The target is a DUF2283 domain-containing protein from Streptomyces: MATWFRTYYEDEDLWLYFEADDEGWAVRQVEVRGRDSRPVTAASLEEVLHLRDHADLAAMGRYERQYGVLAEGPMDGWQDQPQAAEISAEEFERLWAEARQALGNSA

The starting design is an 85-residue minibinder: SPFARLEAAKKGNPAEAAALVYRLVRKLLREYGVDFSEVRFYVGKDLEKAKEALERLKKEHGEFAEILDYMFERYKPVAERYASQ

Backbone model:
């Protein structure tokens, strides 16, 4: 069963939203600036792995400029992060869809 | 120091470590022009190329060598998890 949660990174005023798989590893990430709710990151592990396996460094660079850098790794202990709270899958999907639309259309 | 959090993060839980490494990737590029993307790209695909890229960065940006080594060691388990098929 996946877990969806949020934390707050005050140094950059960012809300971080994660989807973690059943082993606790991040598979999707959304970041939203706190002051104006502007999406900054909406990256997925599936897309990153696909680009790593089947594309080149330039393609990864374009992805990261558009959708942000994924925080790859285990999320064990996320409950200790500032303002950590579990969220629903539905809330995560809404945040994901909005962020992907906003970042995908910025040109 | 812009990296004062590094020592604390070395003792942190996995979520703290992942968050630190991710933020270091962004900070090094934006503020210091240190581009860790080649290392990240190859670490799960061709470890020798990743190590070569890391050594080039350390030569170019010697003041960040310890931080670059820390970031590399955090990415190796990620690469091992997703490269084994």
């Amino acid at each position: 069963m996946a877990t969806w949660f949020r934390t707050y990174y005050e140094d950059e005023d960012l809300w971080l939203y994660f989807e973690a798989d059943d082993e606790g590893w991040a598979v999707r990430q959304v970041e939203v600036r706190g002051r104006d709710s502007r999406p900054v990151t909406a990256a997925s592990l599936e897309e990153v792995l696909h680009l790593r396996d089947h594309a080149d460094l330039a393609a990864m660079g374009r992805y990261e400029r558009q959708y942000g850098v994924l925080a790859e790794g285990p999320m064990d202990g996320w409950q200790d992060q500032p303002q950590a709270a579990e969220i629903s899958a539905e809330e995560f999907e809404r945040l994901w869809a909005e962020a992907r639309q906003a970042l995908g259309n910025s040109a | 120091s812009p990296f004062a959090r590094l020592e604390a993060a070395k003792k942190g839980n996995p979520a703290e470590a992942a968050a630190l490494v991710y933020r270091l990737v962004r900070k090094l590029l934006r503020e210091y022009g240190v581009d860790f993307s080649e290392v990240r790209f190859y670490v799960g695909k061709d470890l020798e190329k990743a190590k070569e890229a890391l050594e080039r960065l350390k030569k170019e940006h010697g003041e960040f060598a310890e931080i670059l080594d820390y970031m590399f060691e955090r990415y190796k388990p990620v690469a091992e998890r997703y490269a084994s098929q």

The binder's helix 2 lies against target strands carrying Y9, F18 and E31, and against the target loop from V69 to G77. Binder helix 3 meets a patch around target L57 and M60, while helix 5 covers target W25. All structures and binding outcomes here are computed, not measured. Each trial mutates the parent sequence, meaning the best binder so far.

Q: What do V78I and R81F do together in helix 5?

A: The modelled interface is about as good as before. The larger I78 extends to target G73 and P74, while F81 stays against target W25 but loses arginine's salt bridges to D21 and E23. Neither mutation is kept.

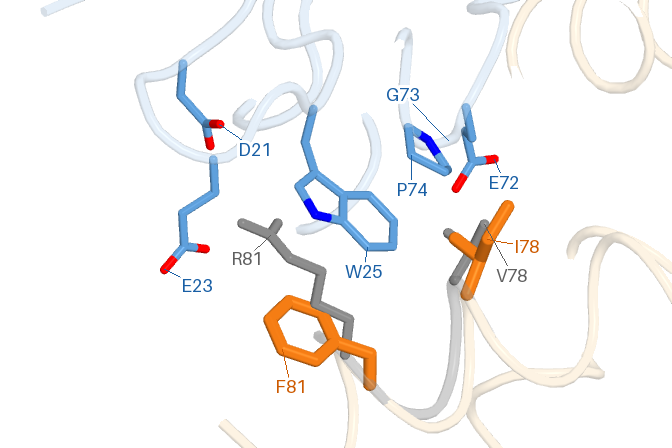
V78I and R81F, with old side chains gray, new ones orange, and target residues including W25 and P74 blue. The close-ups each come from a single predicted structure, whose polar contacts are dashed; the discussion ignores those that don't recur across predictions.

Q: How does R5Y in helix 1 fare?

A: The modelled interaction hardly changes. Arginine's hydrogen bond to target Y9 and salt bridge to D11 give way to a hydrogen bond with target E12, apparently an even trade. The parent sequence stands.

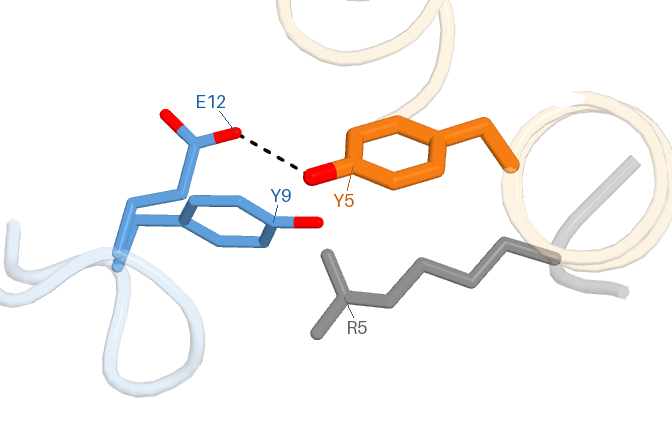
R5Y near target Y9 and E12, with the old binder laid onto the new pose.

Q: What if R5Y comes with F41P in helix 3?

A: The modelled interface deteriorates, and the pair is dropped. Binder Y5 hydrogen-bonds to target Y9 and E12. Phenylalanine covers target R52, D56, L57 and M60, but proline reaches only L57. Since R5Y alone is neutral, proline is the likely cause, through lost packing or helix distortion.

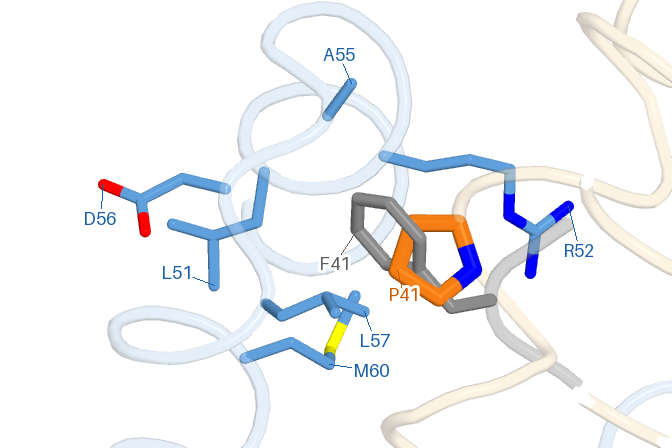
F41P beside target R52, D56, L57 and M60.

Q: What does R81F do alone?

A: It leaves the modelled interaction essentially level and is not kept. Contact with target W25 again survives while the salt bridges to D21 and E23 go, suggesting that these charge pairs are replaceable.

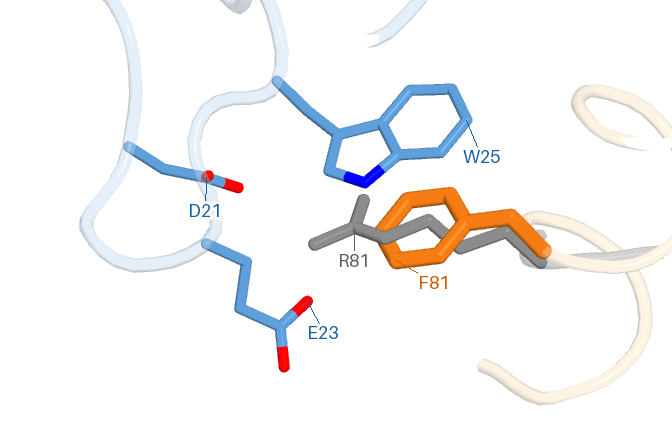
R81F with target D21, E23 and W25.

Q: What follows from R23E in helix 2 plus K45Y in a loop?

A: The modelled interaction gets weaker, so neither is retained. Binder R23 rests against target Y9, whereas glutamate puts a negative charge near target E12. Binder Y45 only grazes target R52, losing lysine's hydrogen bond to that backbone. Repulsion, the missing bond or both could be responsible.

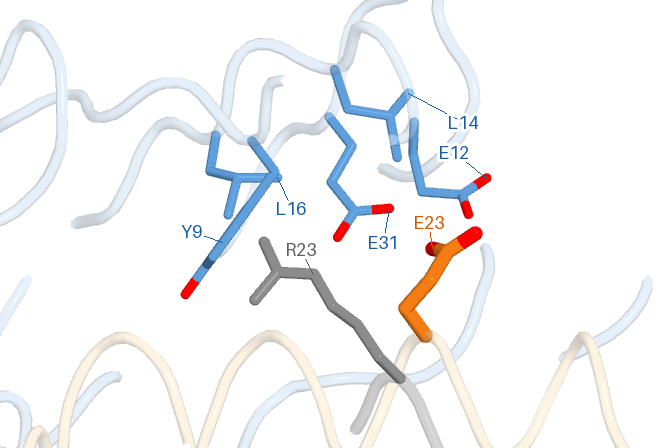
R23E among target Y9, E12 and E31.

Q: How does F41M compare with the parent sequence?

A: The modelled interface holds steady. Methionine preserves the contacts with target R52, D56, L57 and M60 and adds A55, so a long, flexible hydrophobic chain seems able to replace the ring. The binder keeps F41.

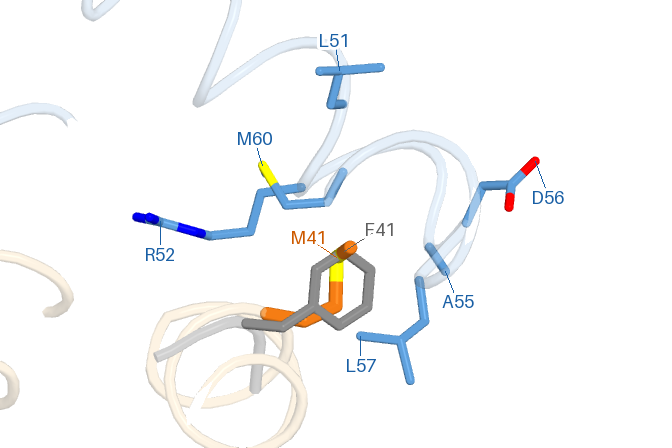
F41M beside target R52, A55, L57 and M60.

Q: What is the effect of Y22A in helix 2?

A: The modelled interface improves, and Y22A enters the parent sequence. Tyrosine hydrogen-bonds to target E31 and touches V69 and A71; alanine retains only A71. Meanwhile, binder R26 gains contact with target V69, and binder E16 with target Q81. The bulky ring may hinder the helix from settling.

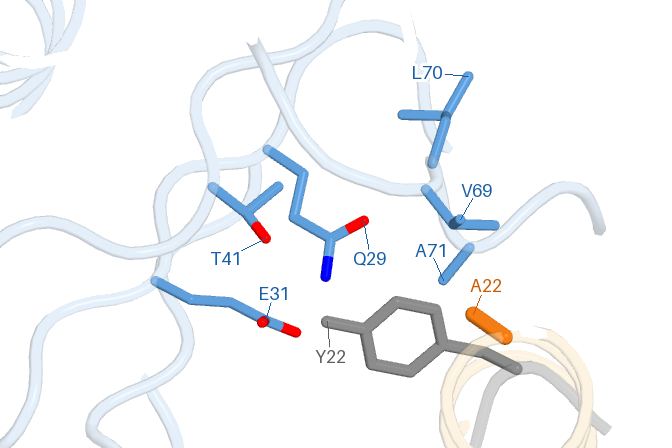
Y22A with target E31, V69 and A71.

Q: What happens with R81H?

A: The modelled interaction gets stronger, and histidine is carried forward. It stays against target W25 without the salt bridges to D21 and E23, and binder V78 now touches target G73. A compact polar ring may suit this spot between a tryptophan and acidic residues.

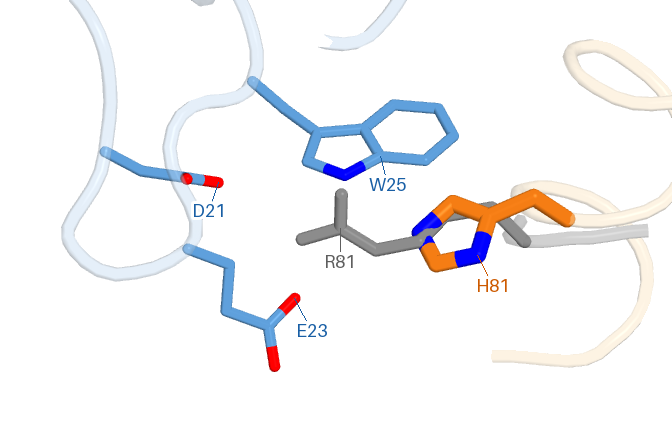
R81H near target D21, E23 and W25.

Q: How does the design respond to E16F in helix 2?

A: There is little net change in the modelled interface, and binder E16 stays. Glutamate only brushes target Q81, while phenylalanine nestles among target F5, T7, F18, M75, W78 and Q81. However, binder N13 loses its hydrogen bond to target G77 and binder P14 leaves target P74, which may cancel the gain.

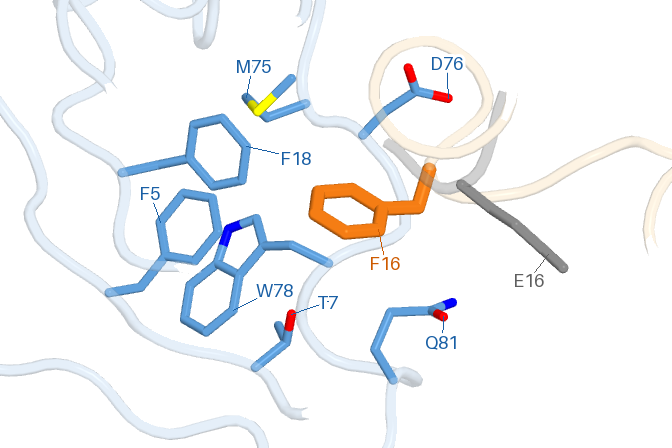
E16F among target F5, T7, F18, M75, W78 and Q81.

Q: What comes of pairing A19I with A22N in helix 2?

A: Together they improve the modelled interface, and both join the parent sequence. Where A19 scarcely reaches target A71, isoleucine meets the hydrophobic target residues L16 and F18. Binder N22 hydrogen-bonds to the target backbone at V69 and L70, and binder R26 also bonds to the V69 backbone. Neither mutation is tested alone, so their shares are unknown.

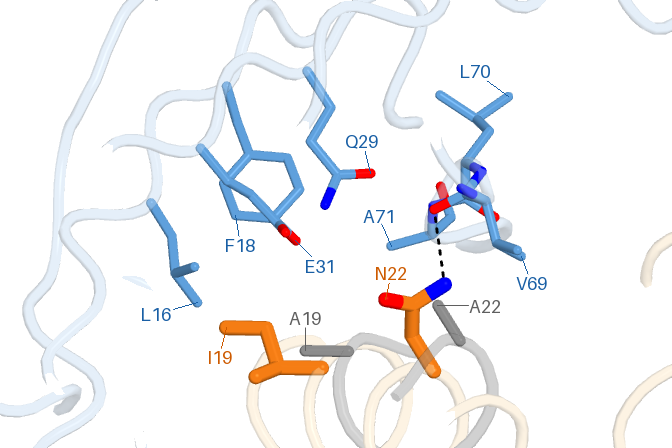
A19I and A22N with target L16, F18, V69 and L70.

Q: What does R26K do in the same helix?

A: The modelled interaction is about equally strong. Lysine retains the salt bridge to target E31 and the hydrogen bond to the V69 backbone but loses the bond to T41, which appears dispensable. Arginine remains.

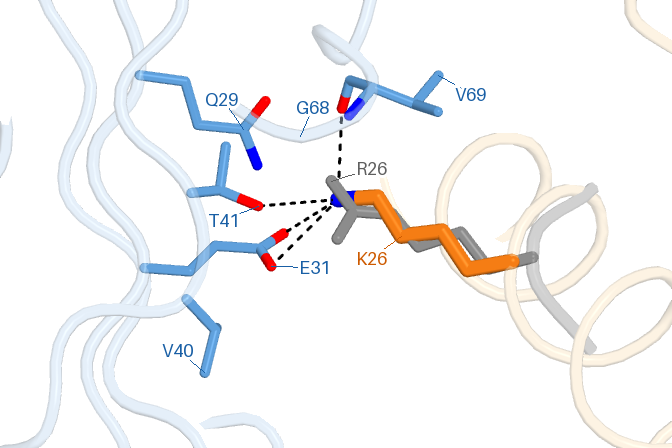
R26K near target E31, T41 and V69.

Q: And R23M, a turn away?

A: The modelled interface comes out much the same, so the binder keeps R23. In this parent sequence, arginine touches target Y9 and forms salt bridges with E12 and E31. Methionine keeps Y9 and exchanges the bridges for target L14 and L16, whose nonpolar contact plausibly compensates.

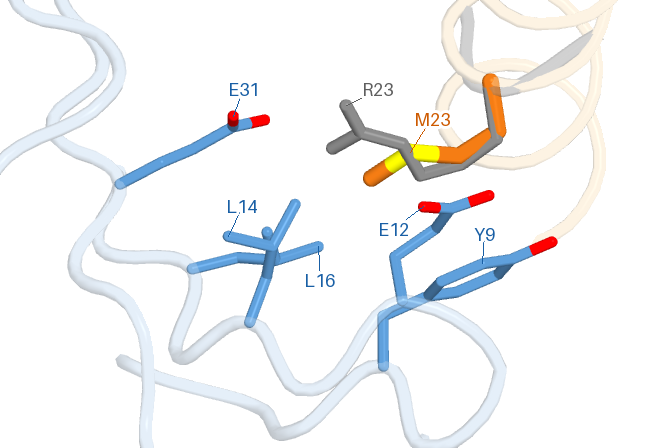
R23M among target Y9, E12, L14, L16 and E31.

Q: How does F41L fare?

A: It weakens the modelled interaction and is set aside. Leucine touches target R52 and L57 but loses D56 and M60. Compared with phenylalanine or methionine, it probably lacks the reach to span this patch.

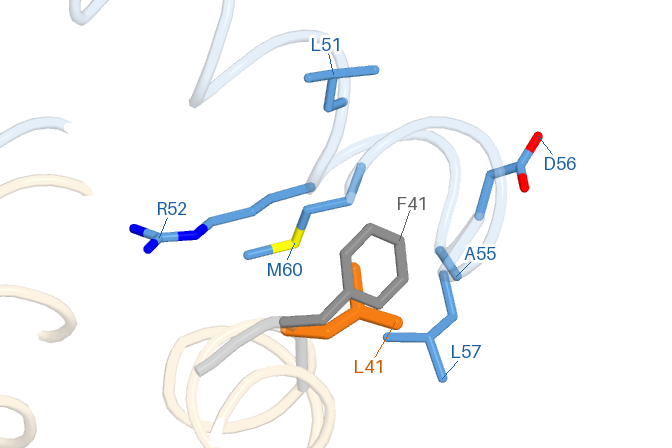
F41L beside target R52, D56, L57 and M60.

Q: What results from H81I?

A: The modelled interface deteriorates, so histidine stays. Both side chains touch target W25, and the contacts do not explain the difference.

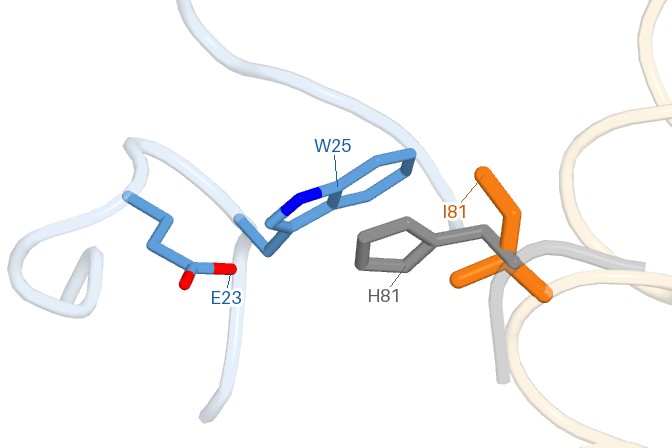
H81I with target E23 and W25.

Q: What about H81R, which restores the starting residue?

A: The modelled interaction gets weaker, and the reversal is not kept. Arginine touches target W25 and regains its salt bridges to D21 and E23, yet again trails histidine. These charge pairs may not repay the cost of desolvating and ordering a long side chain.

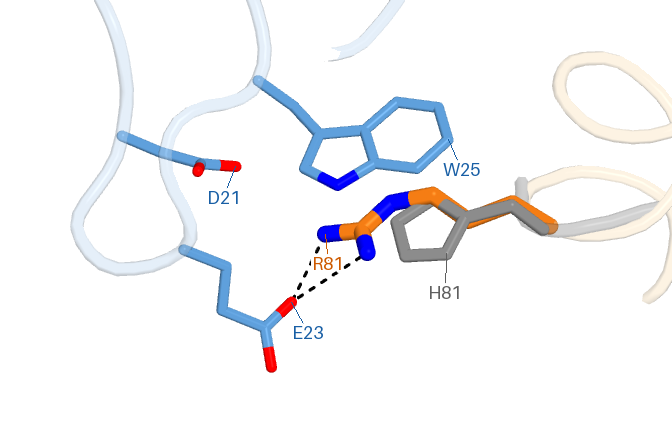
H81R with target D21, E23 and W25.

Q: What is the effect of R5I?

A: The modelled interface improves, and the parent sequence takes up R5I. Here arginine hydrogen-bonds to target Y9 and pairs with E12, whereas isoleucine merely skims Y9. Elsewhere, binder Y82 gains a hydrogen bond to target E72, and binder I19 trades target L16 for Q81. The benefit may be indirect, as isoleucine's own contacts do not account for it.

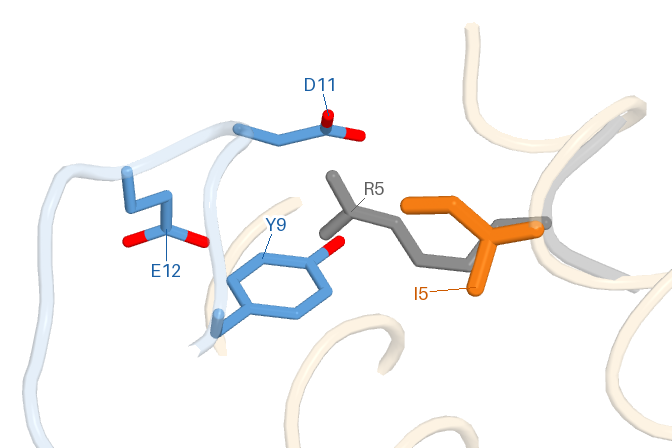
R5I near target Y9, D11 and E12.

Q: What does E38V do in helix 3?

A: It makes no appreciable difference to the modelled interaction and is not adopted. Glutamate and valine both lean on target L57, suggesting that this contact needs no charge.

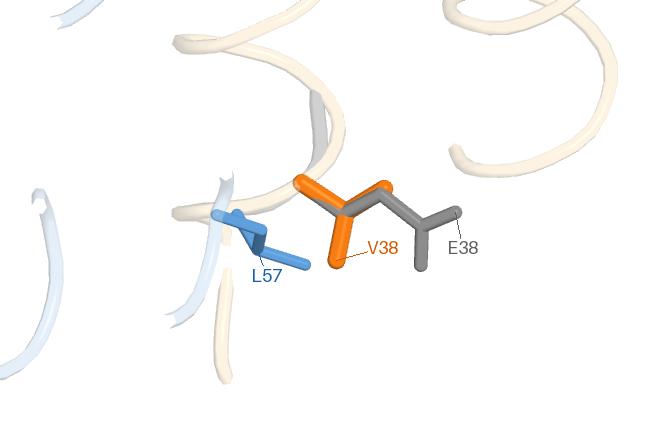
E38V beside target L57.

Q: How does F41W compare?

A: The modelled interface is on a par with that of the parent sequence, which keeps F41. Tryptophan covers the same target residues and adds L51 and A55. Once the patch is spanned, extra bulk seems to bring little.

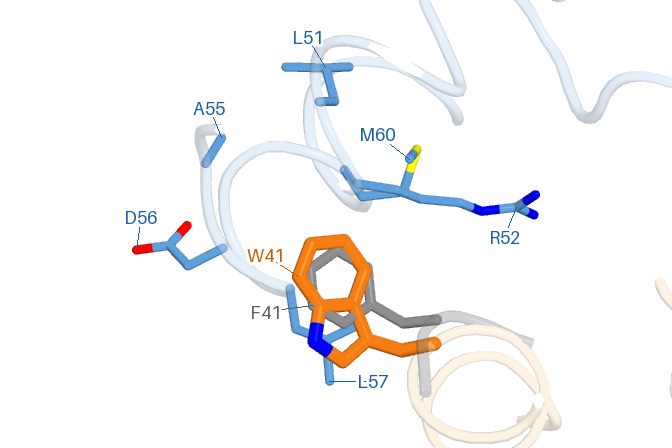
F41W among target L51, R52, A55, D56, L57 and M60.

The best design overall carries R5I, A19I, Y22N (by way of alanine) and R81H. Its interface is confidently predicted and ranks far above that of the start: SPFAILEAAKKGNPAEAAILVNRLVRKLLREYGVDFSEVRFYVGKDLEKAKEALERLKKEHGEFAEILDYMFERYKPVAEHYASQ

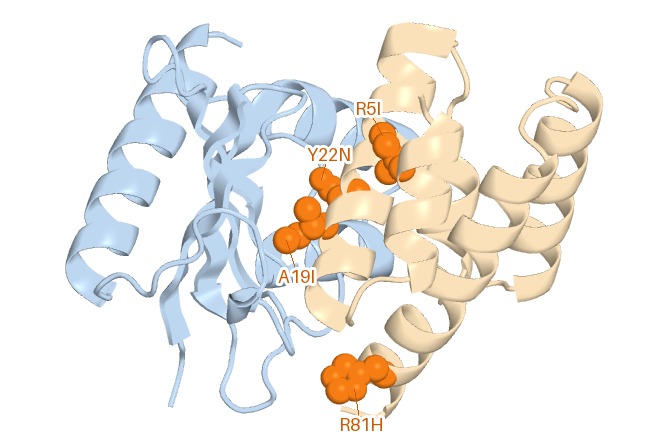
The final complex, with the target pale blue, the binder pale orange and side chains that differ from the start as orange spheres.

Against this target, the predictions favor a binder whose helix 2 combines nonpolar packing with hydrogen bonds to the target backbone. Hydrophobic I19 by target F18 and compact, polar N22 by target V69 and L70 are favored as a pair, while binder N13 and A15, never varied here, bond to target G77 and D76. Binder position 26 accepts arginine or lysine opposite target E31, and position 23 accepts arginine or methionine.

On the flanks, binder position 41 does best with a hydrophobic side chain that reaches target D56 and M60: phenylalanine, methionine or tryptophan. Binder V78, H81 and Y82 cover target W25, with histidine the preferred residue tried at 81. At binder position 5, isoleucine is favored over arginine.

The predictions argue against tyrosine at binder position 22, leucine and probably proline at 41, isoleucine or arginine at 81, and R23E combined with K45Y. Added contacts or salt bridges do not by themselves ensure stronger predicted binding.